Designing an antibody Fv against 5-hydroxyisourate hydrolase

The target, 5-hydroxyisourate hydrolase: MSRLATVSTHVLDVATGKPAAGVRVTLGTRTLETDEQGRIADLSDGGINPGSYRLLFEVGAYFGTTPHLFDTIALELRLDEGRHYHVPLLLAPYSCSTYRGT

The starting antibody: VH: QVQLVESGGGVVRPGRSLRLSCAASGFTFSIFRMNWVRQAPGKGLEWVAYIRSSQNRAYYRDSVKGRFTISRDDSKNTLYLQMNSLRTEDTAVYYCARPAYDNKKKEFIPGGMGVWGLGTTVTVSS VL: DIVMTQSPLSLSVTPGEPASISCRSSQSLQVYEVPNYVDWYLQKPGHSPQLLIYLGSKRASGVPDRFSGSGSGTEYTLKISRVEAEDVGVYYCMQNRYRPYTFGQGTKLEIK

This is the structural model for those sequences.
């Protein structure tokens, strides 16, 4: 019986068509890196209380010297109890998309 | 037992080449980015390069770009550093290093180098 | 490149007394709400470096709780609440926010 929410992500570099590995992602006070498949399976450390959270993607450091507009992409999330939220990021230097996956 | 063991160091004249190897054991080598860090005699630590397993993307400090090539062979669990056009200022102990990893949660911890090899000595002198 | 400047470069401490080592970055490492990407390493005499602190304040596995890290912006500190004989060696800070990753010049800790 869990009233907690859980969060995952997947970052895809759509300019190259490949996973974005090594992107640093923060949810609340927890910071992890995407793996070699561009994924973080659990940003919530097994579960976090329902509520409002900021999800941060440090994409500028990922692009480095490649010309880019975005440094940090921030999403304000409202998480309901007992739900899993997969929040992918489709990333390019001058464009990004995100959505709730399933 | 997580272990990194460097080899291939030696004494060479300026302008020559050396290839360093780092044999990895006790972990799944293919999922980790791998680093080289060096330490000149009596001096501090200096990051040299790292390579990711995906796409074999490599990043170098400016002073070694074009002269050094980092590479890996995941089938042999081995990291390499090809050092060409060696200079006296390249004289150092060379360490390979792996990022910190939470084995229980299977998570990559952002930050530095949690596992270090024993080092191999490169001396470049005329 | 980001320069990390440590002070002091040498420290002599009586066993059981506290020690503090500072590290200053040439530009802020705290951008937006992201964490402080500063590590601390100890290199004991004759040994490879070992990670003590990551993300500015988190202790690596097996590191005693007498070690703590703090700081923000351009100023970062490693504290040892009570120095023990096994703590001798050279301490390095390192930033890994921006490539190339850069170390401070080191602080040698000795027992008085």
């Amino acid at each position: 019986m869990s009233r907690l929410a859980t969060v995952s992500t997947h970052v895809l570099d759509v300019a190259t068509g490949k996973p974005a590995a090594g992107v640093r992602v923060t949810l609340g006070t927890r910071t992890l890196e995407t793996d070699e498949q561009g994924r973080i399976a659990d940003l919530s450390d097994g579960g976090i209380n329902p509520g409002s959270y900021r999800l941060l993607f440090e994409v500028g450091a990922y692009f480095g010297t490649t010309p880019h507009l975005f440094d940090t992409i921030a999403l304000e999330l409202r998480l309901d109890e007992g739900r899993h939220y997969h929040v992918p990021l489709l990333l390019a230097p001058y464009s990004c998309s995100t959505y709730r996956g399933t | 037992q997580v272990q990194l063991v460097e080899s291939g160091g030696g004494v060479v004249r300026p302008g020559r080449s050396l290839r360093l190897s780092c044999a990895a054991s006790g972990f799944t080598f293919s999922i980790f980015r791998m680093n080289w860090v060096r330490q000149a005699p009596g001096k501090g630590l200096e990051w040299v390069a790292y390579i990711r397993s995906s796409q074999n993307r490599a990043y170098y400090r400016d002073s070694v770009k074009g002269r050094f090539t980092i590479s890996r062979d995941d089938s042999k669990n081995t990291l390499y550093l090809q050092m060409n056009s060696l200079r006296t200022e390249d004289t150092a102990v060379y360490y390979c290093a792996r990022p910190a990893y939470d084995n229980k949660k299977k998570e990559f911890i952002p930050g530095g180098m949690g596992v270090w090899g024993l080092g191999t000595t490169v001396t470049v002198s005329s | 490149d980001i320069v990390m400047t440590q002070s002091p470069l040498s420290l002599s401490v009586t066993p059981g007394e506290p020690a503090s080592i500072s590290c200053r970055s040439s530009q802020s490492l705290q951008v937006y709400e992201v964490p402080n990407y500063v590590d601390w390493y100890l290199q004991k005499p004759g040994h490879s470096p070992q990670l003590l602190i990551y993300l500015g304040s988190k202790r690596a596995s097996g590191v005693p709780d007498r070690f703590s890290g703090s700081g923000s912006g351009t100023e970062y500190t490693l504290k040892i609440s009570r120095v023990e004989a096994e703590d001798v060696g050279v301490y390095y800070c390192m930033q890994n926010r921006y490539r190339p990753y850069t170390f401070g010049q080191g602080t040698k800790l000795e027992i008085k």

The site lies mostly on the target's strands, where charged R24, R30, E33, R54 and E58 sit among T26, T31, L32 and L56. Loops add acidic E36 and D45, and a short helix adds A61 to F63. Binder residues carry H: or L: for the heavy or light chain, while target residues have no prefix. Numbering is sequential along each chain and follows no antibody scheme. All structures and outcomes are model predictions, so experiments might show something different.

Round 1. What happens with H:R52W and H:S53L in CDR-H2, plus L:P35R and L:Y37D in CDR-L1? Result: the design ranks worse than the start, which remains the running best. The hydrophobic CDR-H2 residues gain packing, but that loop's salt bridge and hydrogen bonds to E36 disappear. L:R35 pairs with E58 and L:D37 with R24, yet each also sits near a like charge, which may cancel the benefit.

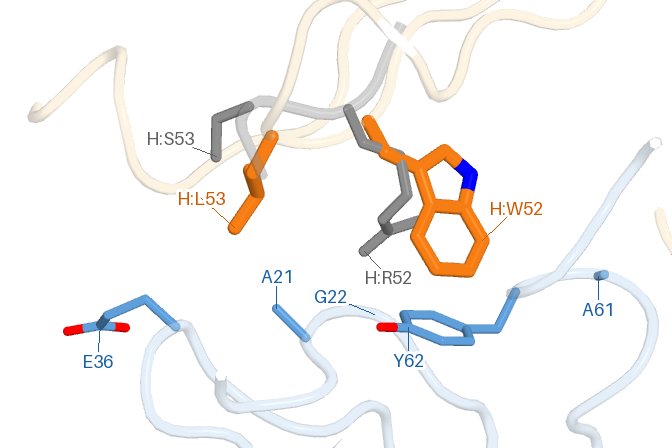
H:R52W and H:S53L near A21, E36 and Y62, with the old binder laid onto the new pose, old side chains gray, new ones orange and target residues blue. Here and below, any dashes link polar atoms that lie close in one sampled model; only those that persist from model to model count as bonds in the text.

Round 2. How do H:S53H, H:F108H, L:E33Q and L:Y37W fare? Result: the predicted effect is negative. L:W37 preserves the tyrosine's contacts, but L:Q33 reduces a salt bridge with R54 to a neutral hydrogen bond. H:H53 gives up the hydrogen bond to E36, and H:H108 in CDR-H3 no longer rests against D35. Any of these losses could contribute.

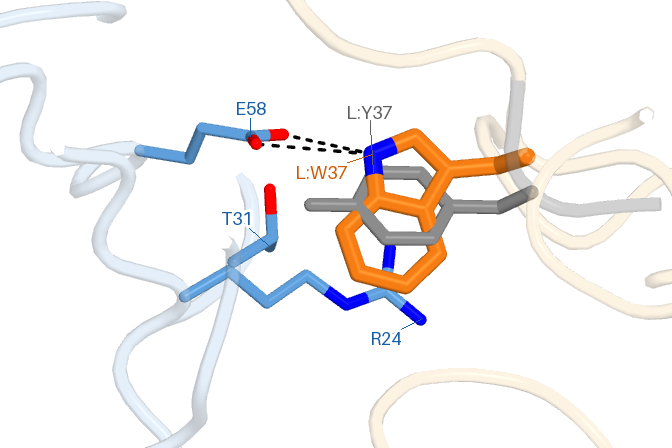
L:Y37W beside R24, T31 and E58.

Round 3. What if H:S53H comes with L:N96I in CDR-L3? Result: this is a better predicted binder and becomes the running best. H:H53 lies against A21 and E36, while H:R52 leaves E36 to hydrogen-bond with the Y62 backbone. L:I96 keeps the backbone hydrogen bond to R24, suggesting that the asparagine's side-chain bond is dispensable. Neither mutation can be credited alone.

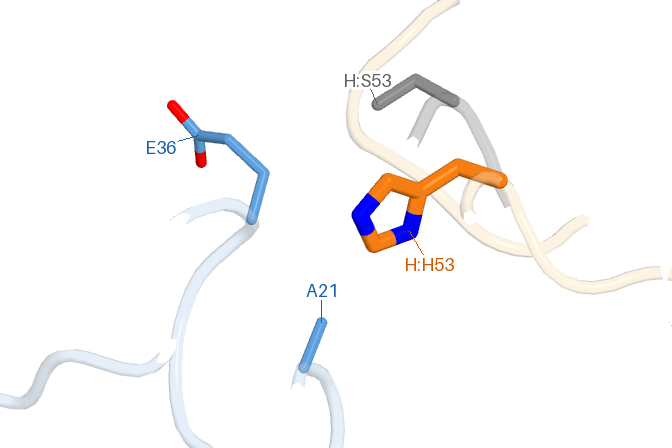
H:S53H beside A21 and E36.

Round 4. What follows from H:Q55S, H:K105H, H:F108Y and L:Y37S? Result: the design ranks far worse than the running best. H:H105 loses the salt bridge to D45. H:Y108 loses the backbone-to-backbone hydrogen bond with E33 and the packing against E33 and D35. L:S37 appears too short to replace the tyrosine's reach to E58, so both chains give up contacts.

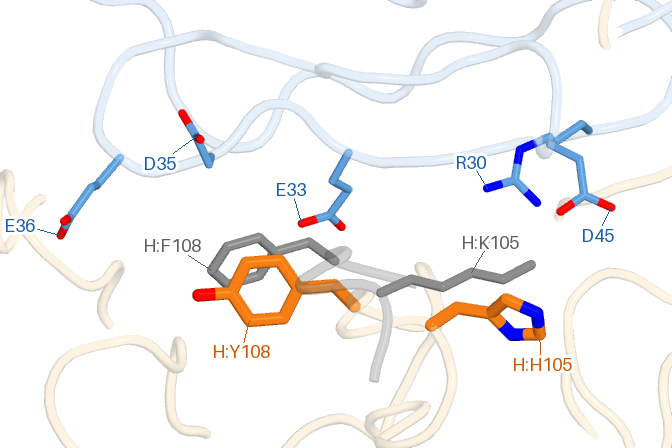
H:F108Y and H:K105H with R30, E33, D35 and D45.

Round 5. How does the model judge H:R33K, H:Q55R, H:K105E and L:Y32L? Result: it finds the design far less likely to bind. H:K33 in CDR-H1 retains the salt bridge to E33, while H:R55 and L:L32 make little or no contact. The charge reversal is a plausible cause: H:E105 faces acidic D42 and D45, turning attraction to D45 into repulsion.

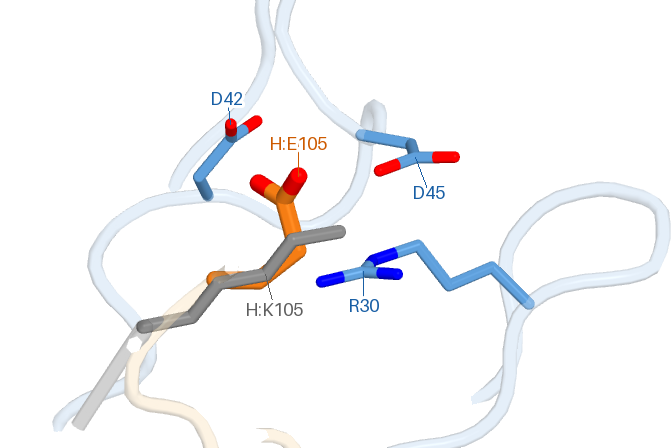
H:K105E with R30, D42 and D45.

Round 6. What do H:N56D, H:I109L, L:P35V and L:V38L do? Result: the predicted effect is positive, and all four enter the running best. Branched L:V35 extends the proline's packing from T31 to T26 as well. H:L109 only grazes the target, and H:D56 and L:L38 make no lasting contact. Elsewhere, H:R57 gains a hydrogen bond to T66 and L:V31 meets E58, although L:E33 loses its salt bridge to R54. The benefit may be partly indirect.

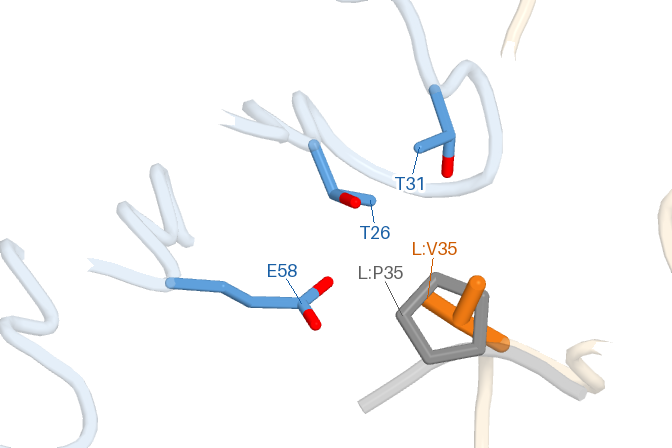
L:P35V with T26, T31 and E58.

Round 7. What comes of the glycine mutations H:P110G and L:Y32G? Result: this is a much poorer predicted binder. The CDR-H3 proline rests on T31 and E33, and the CDR-L1 tyrosine covers R54, L56, T72 and A74. Glycine removes most of that packing and may loosen both loops. This round alone cannot tell which loss matters more.

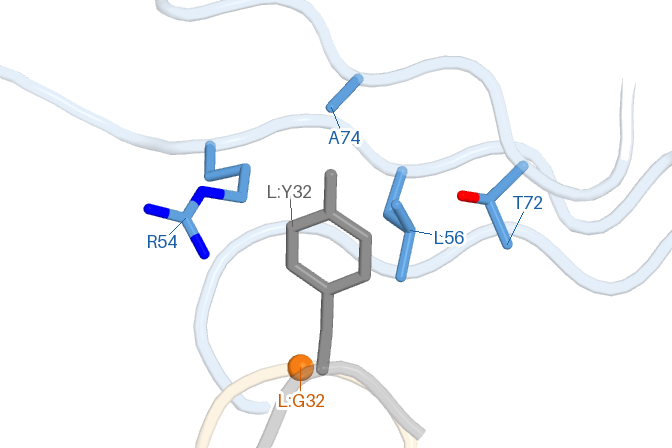
L:Y32G with R54, L56, T72 and A74.

Round 8. And if L:Y32G is paired with H:S54D? Result: the ranking is about the same, and the running best stays. The tyrosine's packing vanishes again, while neither H:S54 nor H:D54 holds a target contact. L:Y32 thus seems dispensable despite its broad footprint, which points to H:P110G as the likelier problem in round 7.

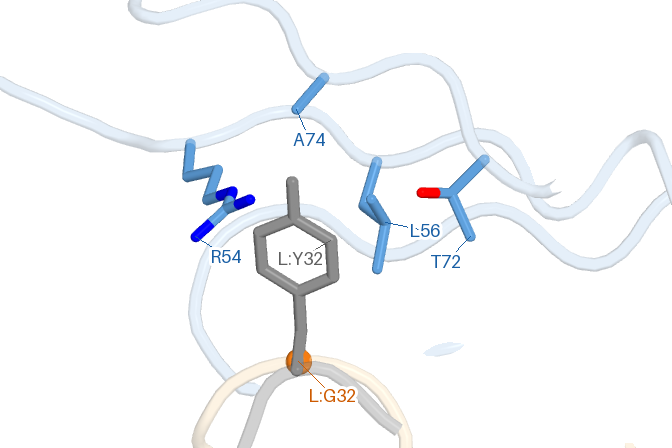
L:Y32G, shown with R54, L56, T72 and A74.

Round 9. How does the design respond to L:Y37W and L:R99W? Result: it ranks worse. L:W37 still lies against R24 and hydrogen-bonds to E58, and it also reaches T31. In CDR-L3, L:W99 loses the arginine's hydrogen bond to the A61 backbone. H:F108 and H:P110 also lose their packing against E33, so the added bulk may disturb the wider fit.

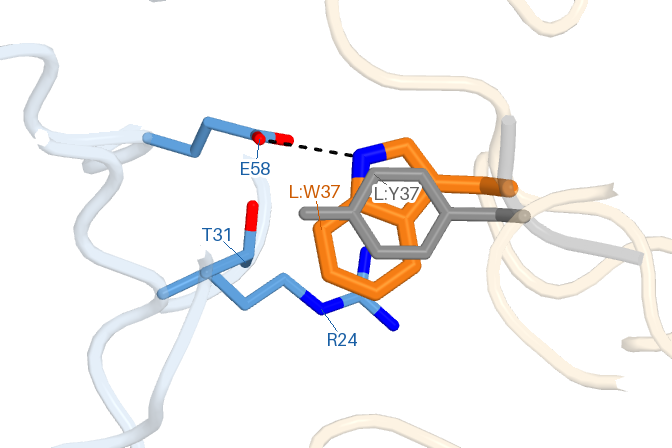
L:Y37W among R24, T31 and E58.

Round 10. What about H:R52M, H:R57N, H:P110Y and L:Y32E? Result: the predicted effect is strongly negative. Replacing the CDR-H2 arginines removes hydrogen bonds to T66 and the backbones of Y62 and F63, partners suited to long donors. H:Y110 only brushes the surface the proline fits. A new salt bridge from L:E32 to R54 evidently does not compensate.

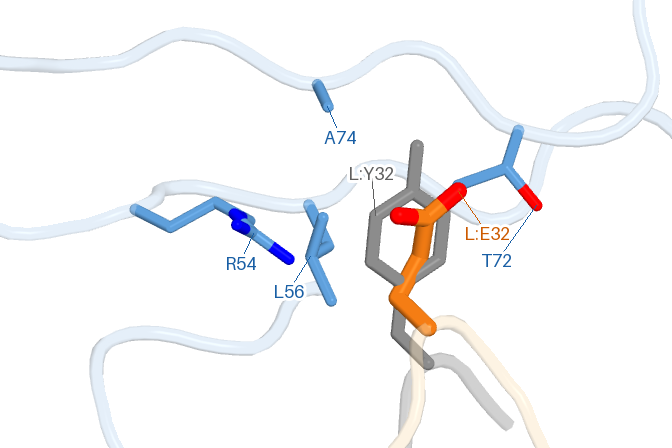
L:Y32E with R54, L56, T72 and A74.

Round 11. Where do H:S54D and H:R57K leave the design? Result: predicted binding is essentially unchanged, and neither mutation is kept. H:K57 reproduces the arginine's hydrogen bonds to T66 and the F63 backbone, suggesting that either long, positive donor serves. H:D54 makes only glancing contact with K18.

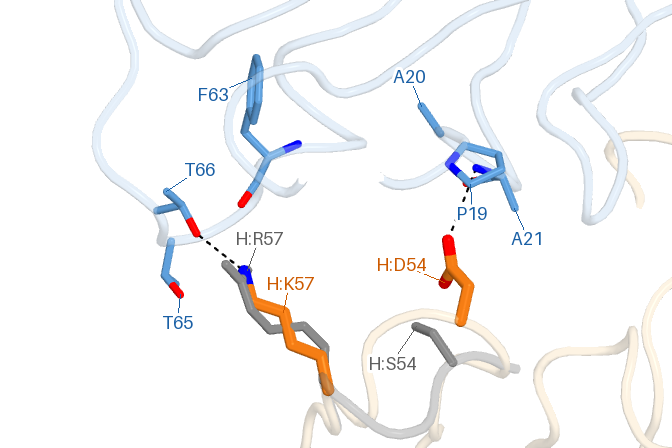
H:R57K and H:S54D with A21, F63, T65 and T66.

Round 12. What is the effect of H:E107D, H:L109V, L:V34Q and L:Y101G? Result: the design is less likely to bind, by the model. H:D107 keeps the salt bridge to R30, and L:Q34 trades T29 for contacts with G28, R54 and L56. The other two positions have little contact to lose. The contacts do not explain this decline, though removing the L:Y101 ring might weaken support for the loops.

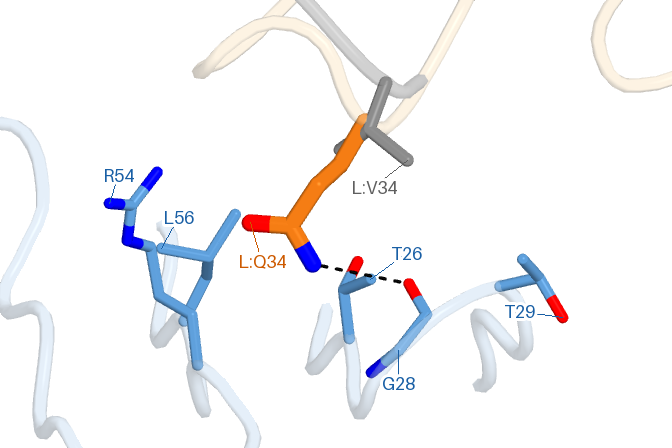
L:V34Q with G28, T29, R54 and L56.

Round 13. How do H:F108L, L:V34K, L:R99L and L:Y101G compare with the running best? Result: together they rank far worse. H:L108 keeps the backbone bond to E33 but loses the ring's packing against it. L:K34 leaves T29 without finding another partner, and the L:L99 side chain cannot hydrogen-bond to A61. Several losses probably add up.

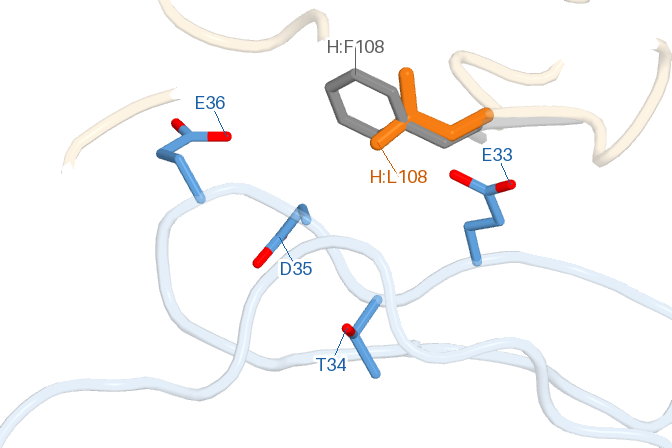
H:F108L beside E33, T34, D35 and E36.

Round 14. What if H:F108L instead accompanies H:D56I and the reversions H:L109I and L:I96N? Result: this is a far poorer predicted binder. H:I56 and H:I109 stay off the target, and L:N96 keeps the backbone bond to R24. H:L108 again loses packing against E33, hinting that a flat ring fits this strand better, though undoing earlier mutations may also matter.

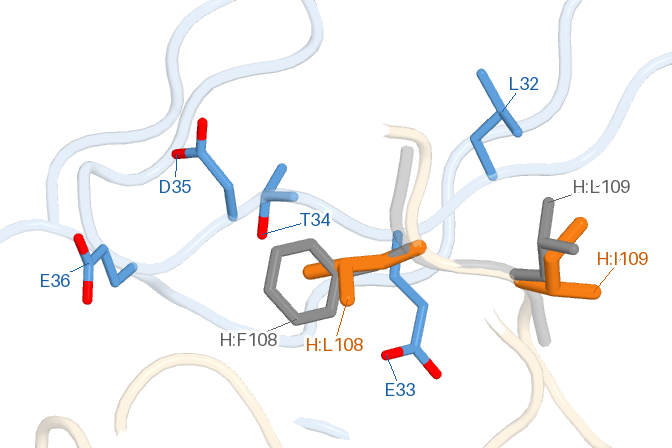
H:F108L and H:L109I along L32 to E36.

Round 15. What do H:F108W and L:V35I bring? Result: the predicted effect is large and negative. H:W108 loses the backbone bond and only skims E33, while L:I35 holds T26 but drops T31. The CDR-H2 hydrogen bonds to Y62 and T66 go too. These larger side chains may shift the whole binder.

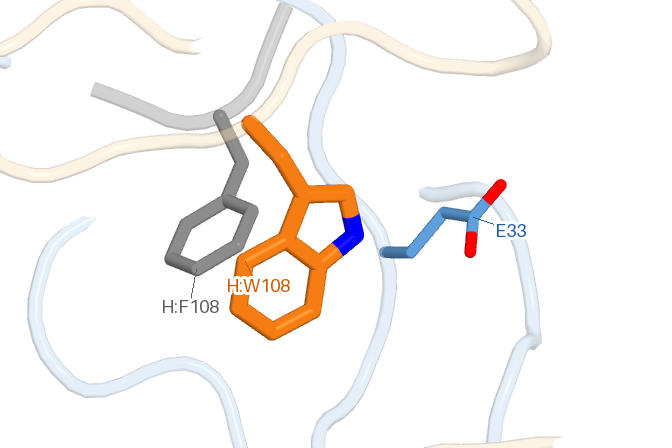
H:F108W near E33, with the old binder laid onto the new pose.

Round 16. How do H:R33Q and L:Y37E play out? Result: the design ranks far worse, and the model cannot place it reliably, so its new contacts are unknown. In the running best, H:R33 forms a salt bridge with E33 and L:Y37 hydrogen-bonds to E58. Removing the positive charge beside one acid and adding a negative charge beside the other plausibly undermines both.

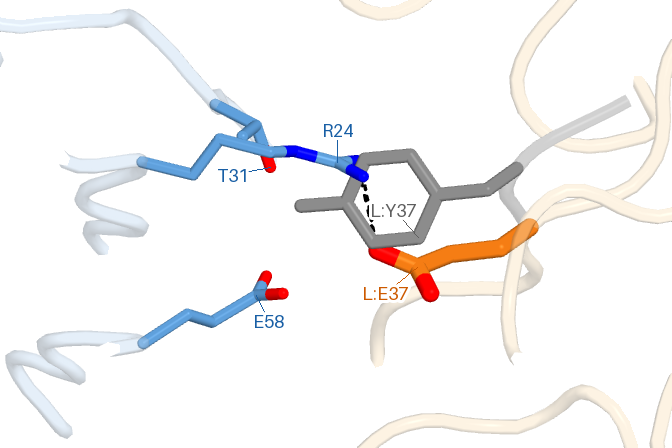
L:Y37E with R24, T31 and E58.

Round 17. What happens with H:F108H and L:V31R? Result: the predicted effect is neutral, so the running best stays. Here H:H108 preserves the phenylalanine's backbone bond and its packing against E33 and D35, consistent with a compact ring sufficing. L:R31 adds salt bridges to E58 and D71 and a hydrogen bond to T72. Packing lost by L:Y32 and L:V35 may offset those gains.

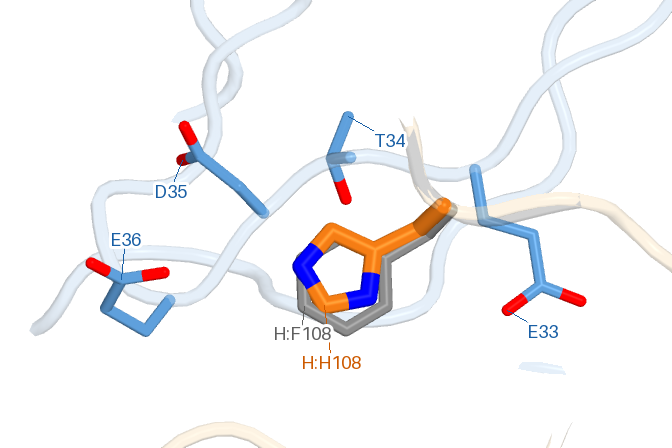
H:F108H beside E33, T34, D35 and E36.

Round 18. What follows from H:R52S, H:R57K, H:P110G and L:Y32G? Result: by the model, the design is much less likely to bind. H:S52 loses the Y62 bond, and H:K57 now has no stable partner, suggesting that lysine's success in round 11 depends on its surroundings. Both glycines shed packing, although H:G110 gains a backbone bond to R24. Since H:R57K and L:Y32G are tolerated elsewhere, H:R52S and H:P110G are the stronger suspects.

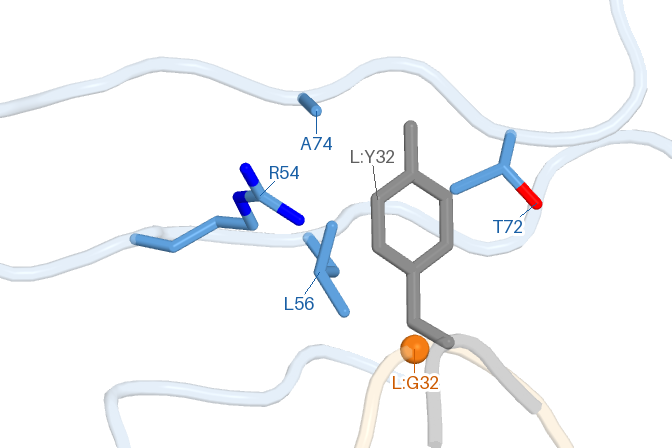
L:Y32G alongside R54, L56, T72 and A74.

The best design overall comes from round 6 and carries H:S53H, H:N56D, H:I109L, L:P35V, L:V38L and L:N96I. It ranks far better than the start, and its interface is predicted with confidence.

Its sequence: VH: QVQLVESGGGVVRPGRSLRLSCAASGFTFSIFRMNWVRQAPGKGLEWVAYIRHSQDRAYYRDSVKGRFTISRDDSKNTLYLQMNSLRTEDTAVYYCARPAYDNKKKEFLPGGMGVWGLGTTVTVSS VL: DIVMTQSPLSLSVTPGEPASISCRSSQSLQVYEVVNYLDWYLQKPGHSPQLLIYLGSKRASGVPDRFSGSGSGTEYTLKISRVEAEDVGVYYCMQIRYRPYTFGQGTKLEIK

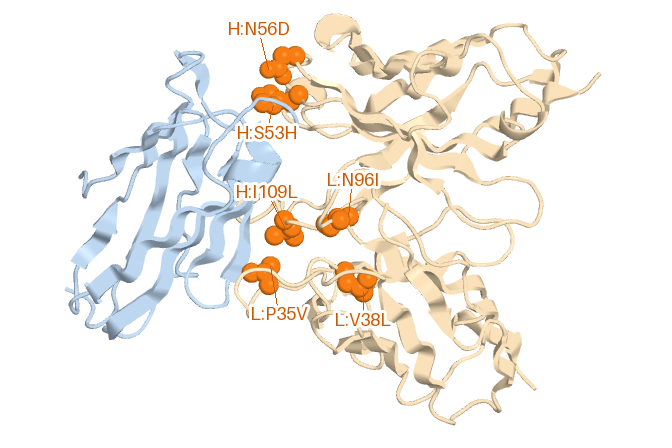
The final complex, with the target pale blue, the binder pale orange and side chains that differ from the start as orange spheres.

What does this target want from a binder? Every round combines mutations, so preferences at single positions are inferences. Along the strand from T31 to D35, the predictions favor a compact ring at H:108 (phenylalanine, or histidine in a suitable context), proline at H:110 and valine at L:35. They favor L:Y37 spanning R24 and E58, along with complementary charges: H:R33 for E33, H:K105 for D45 and an acid at H:107 for R30. Around the helix, they favor long hydrogen-bond donors at H:52, H:57 and L:99. The best design also has H:H53 against E36 and the L:I96 backbone bonded to R24.

The predictions argue against leucine or larger rings at H:108, replacing H:P110 or L:Y37, and placing acids beside D45 or E58. They are more permissive at H:54 and L:32, and extra salt bridges from CDR-L1 bring no net gain in the combinations tried.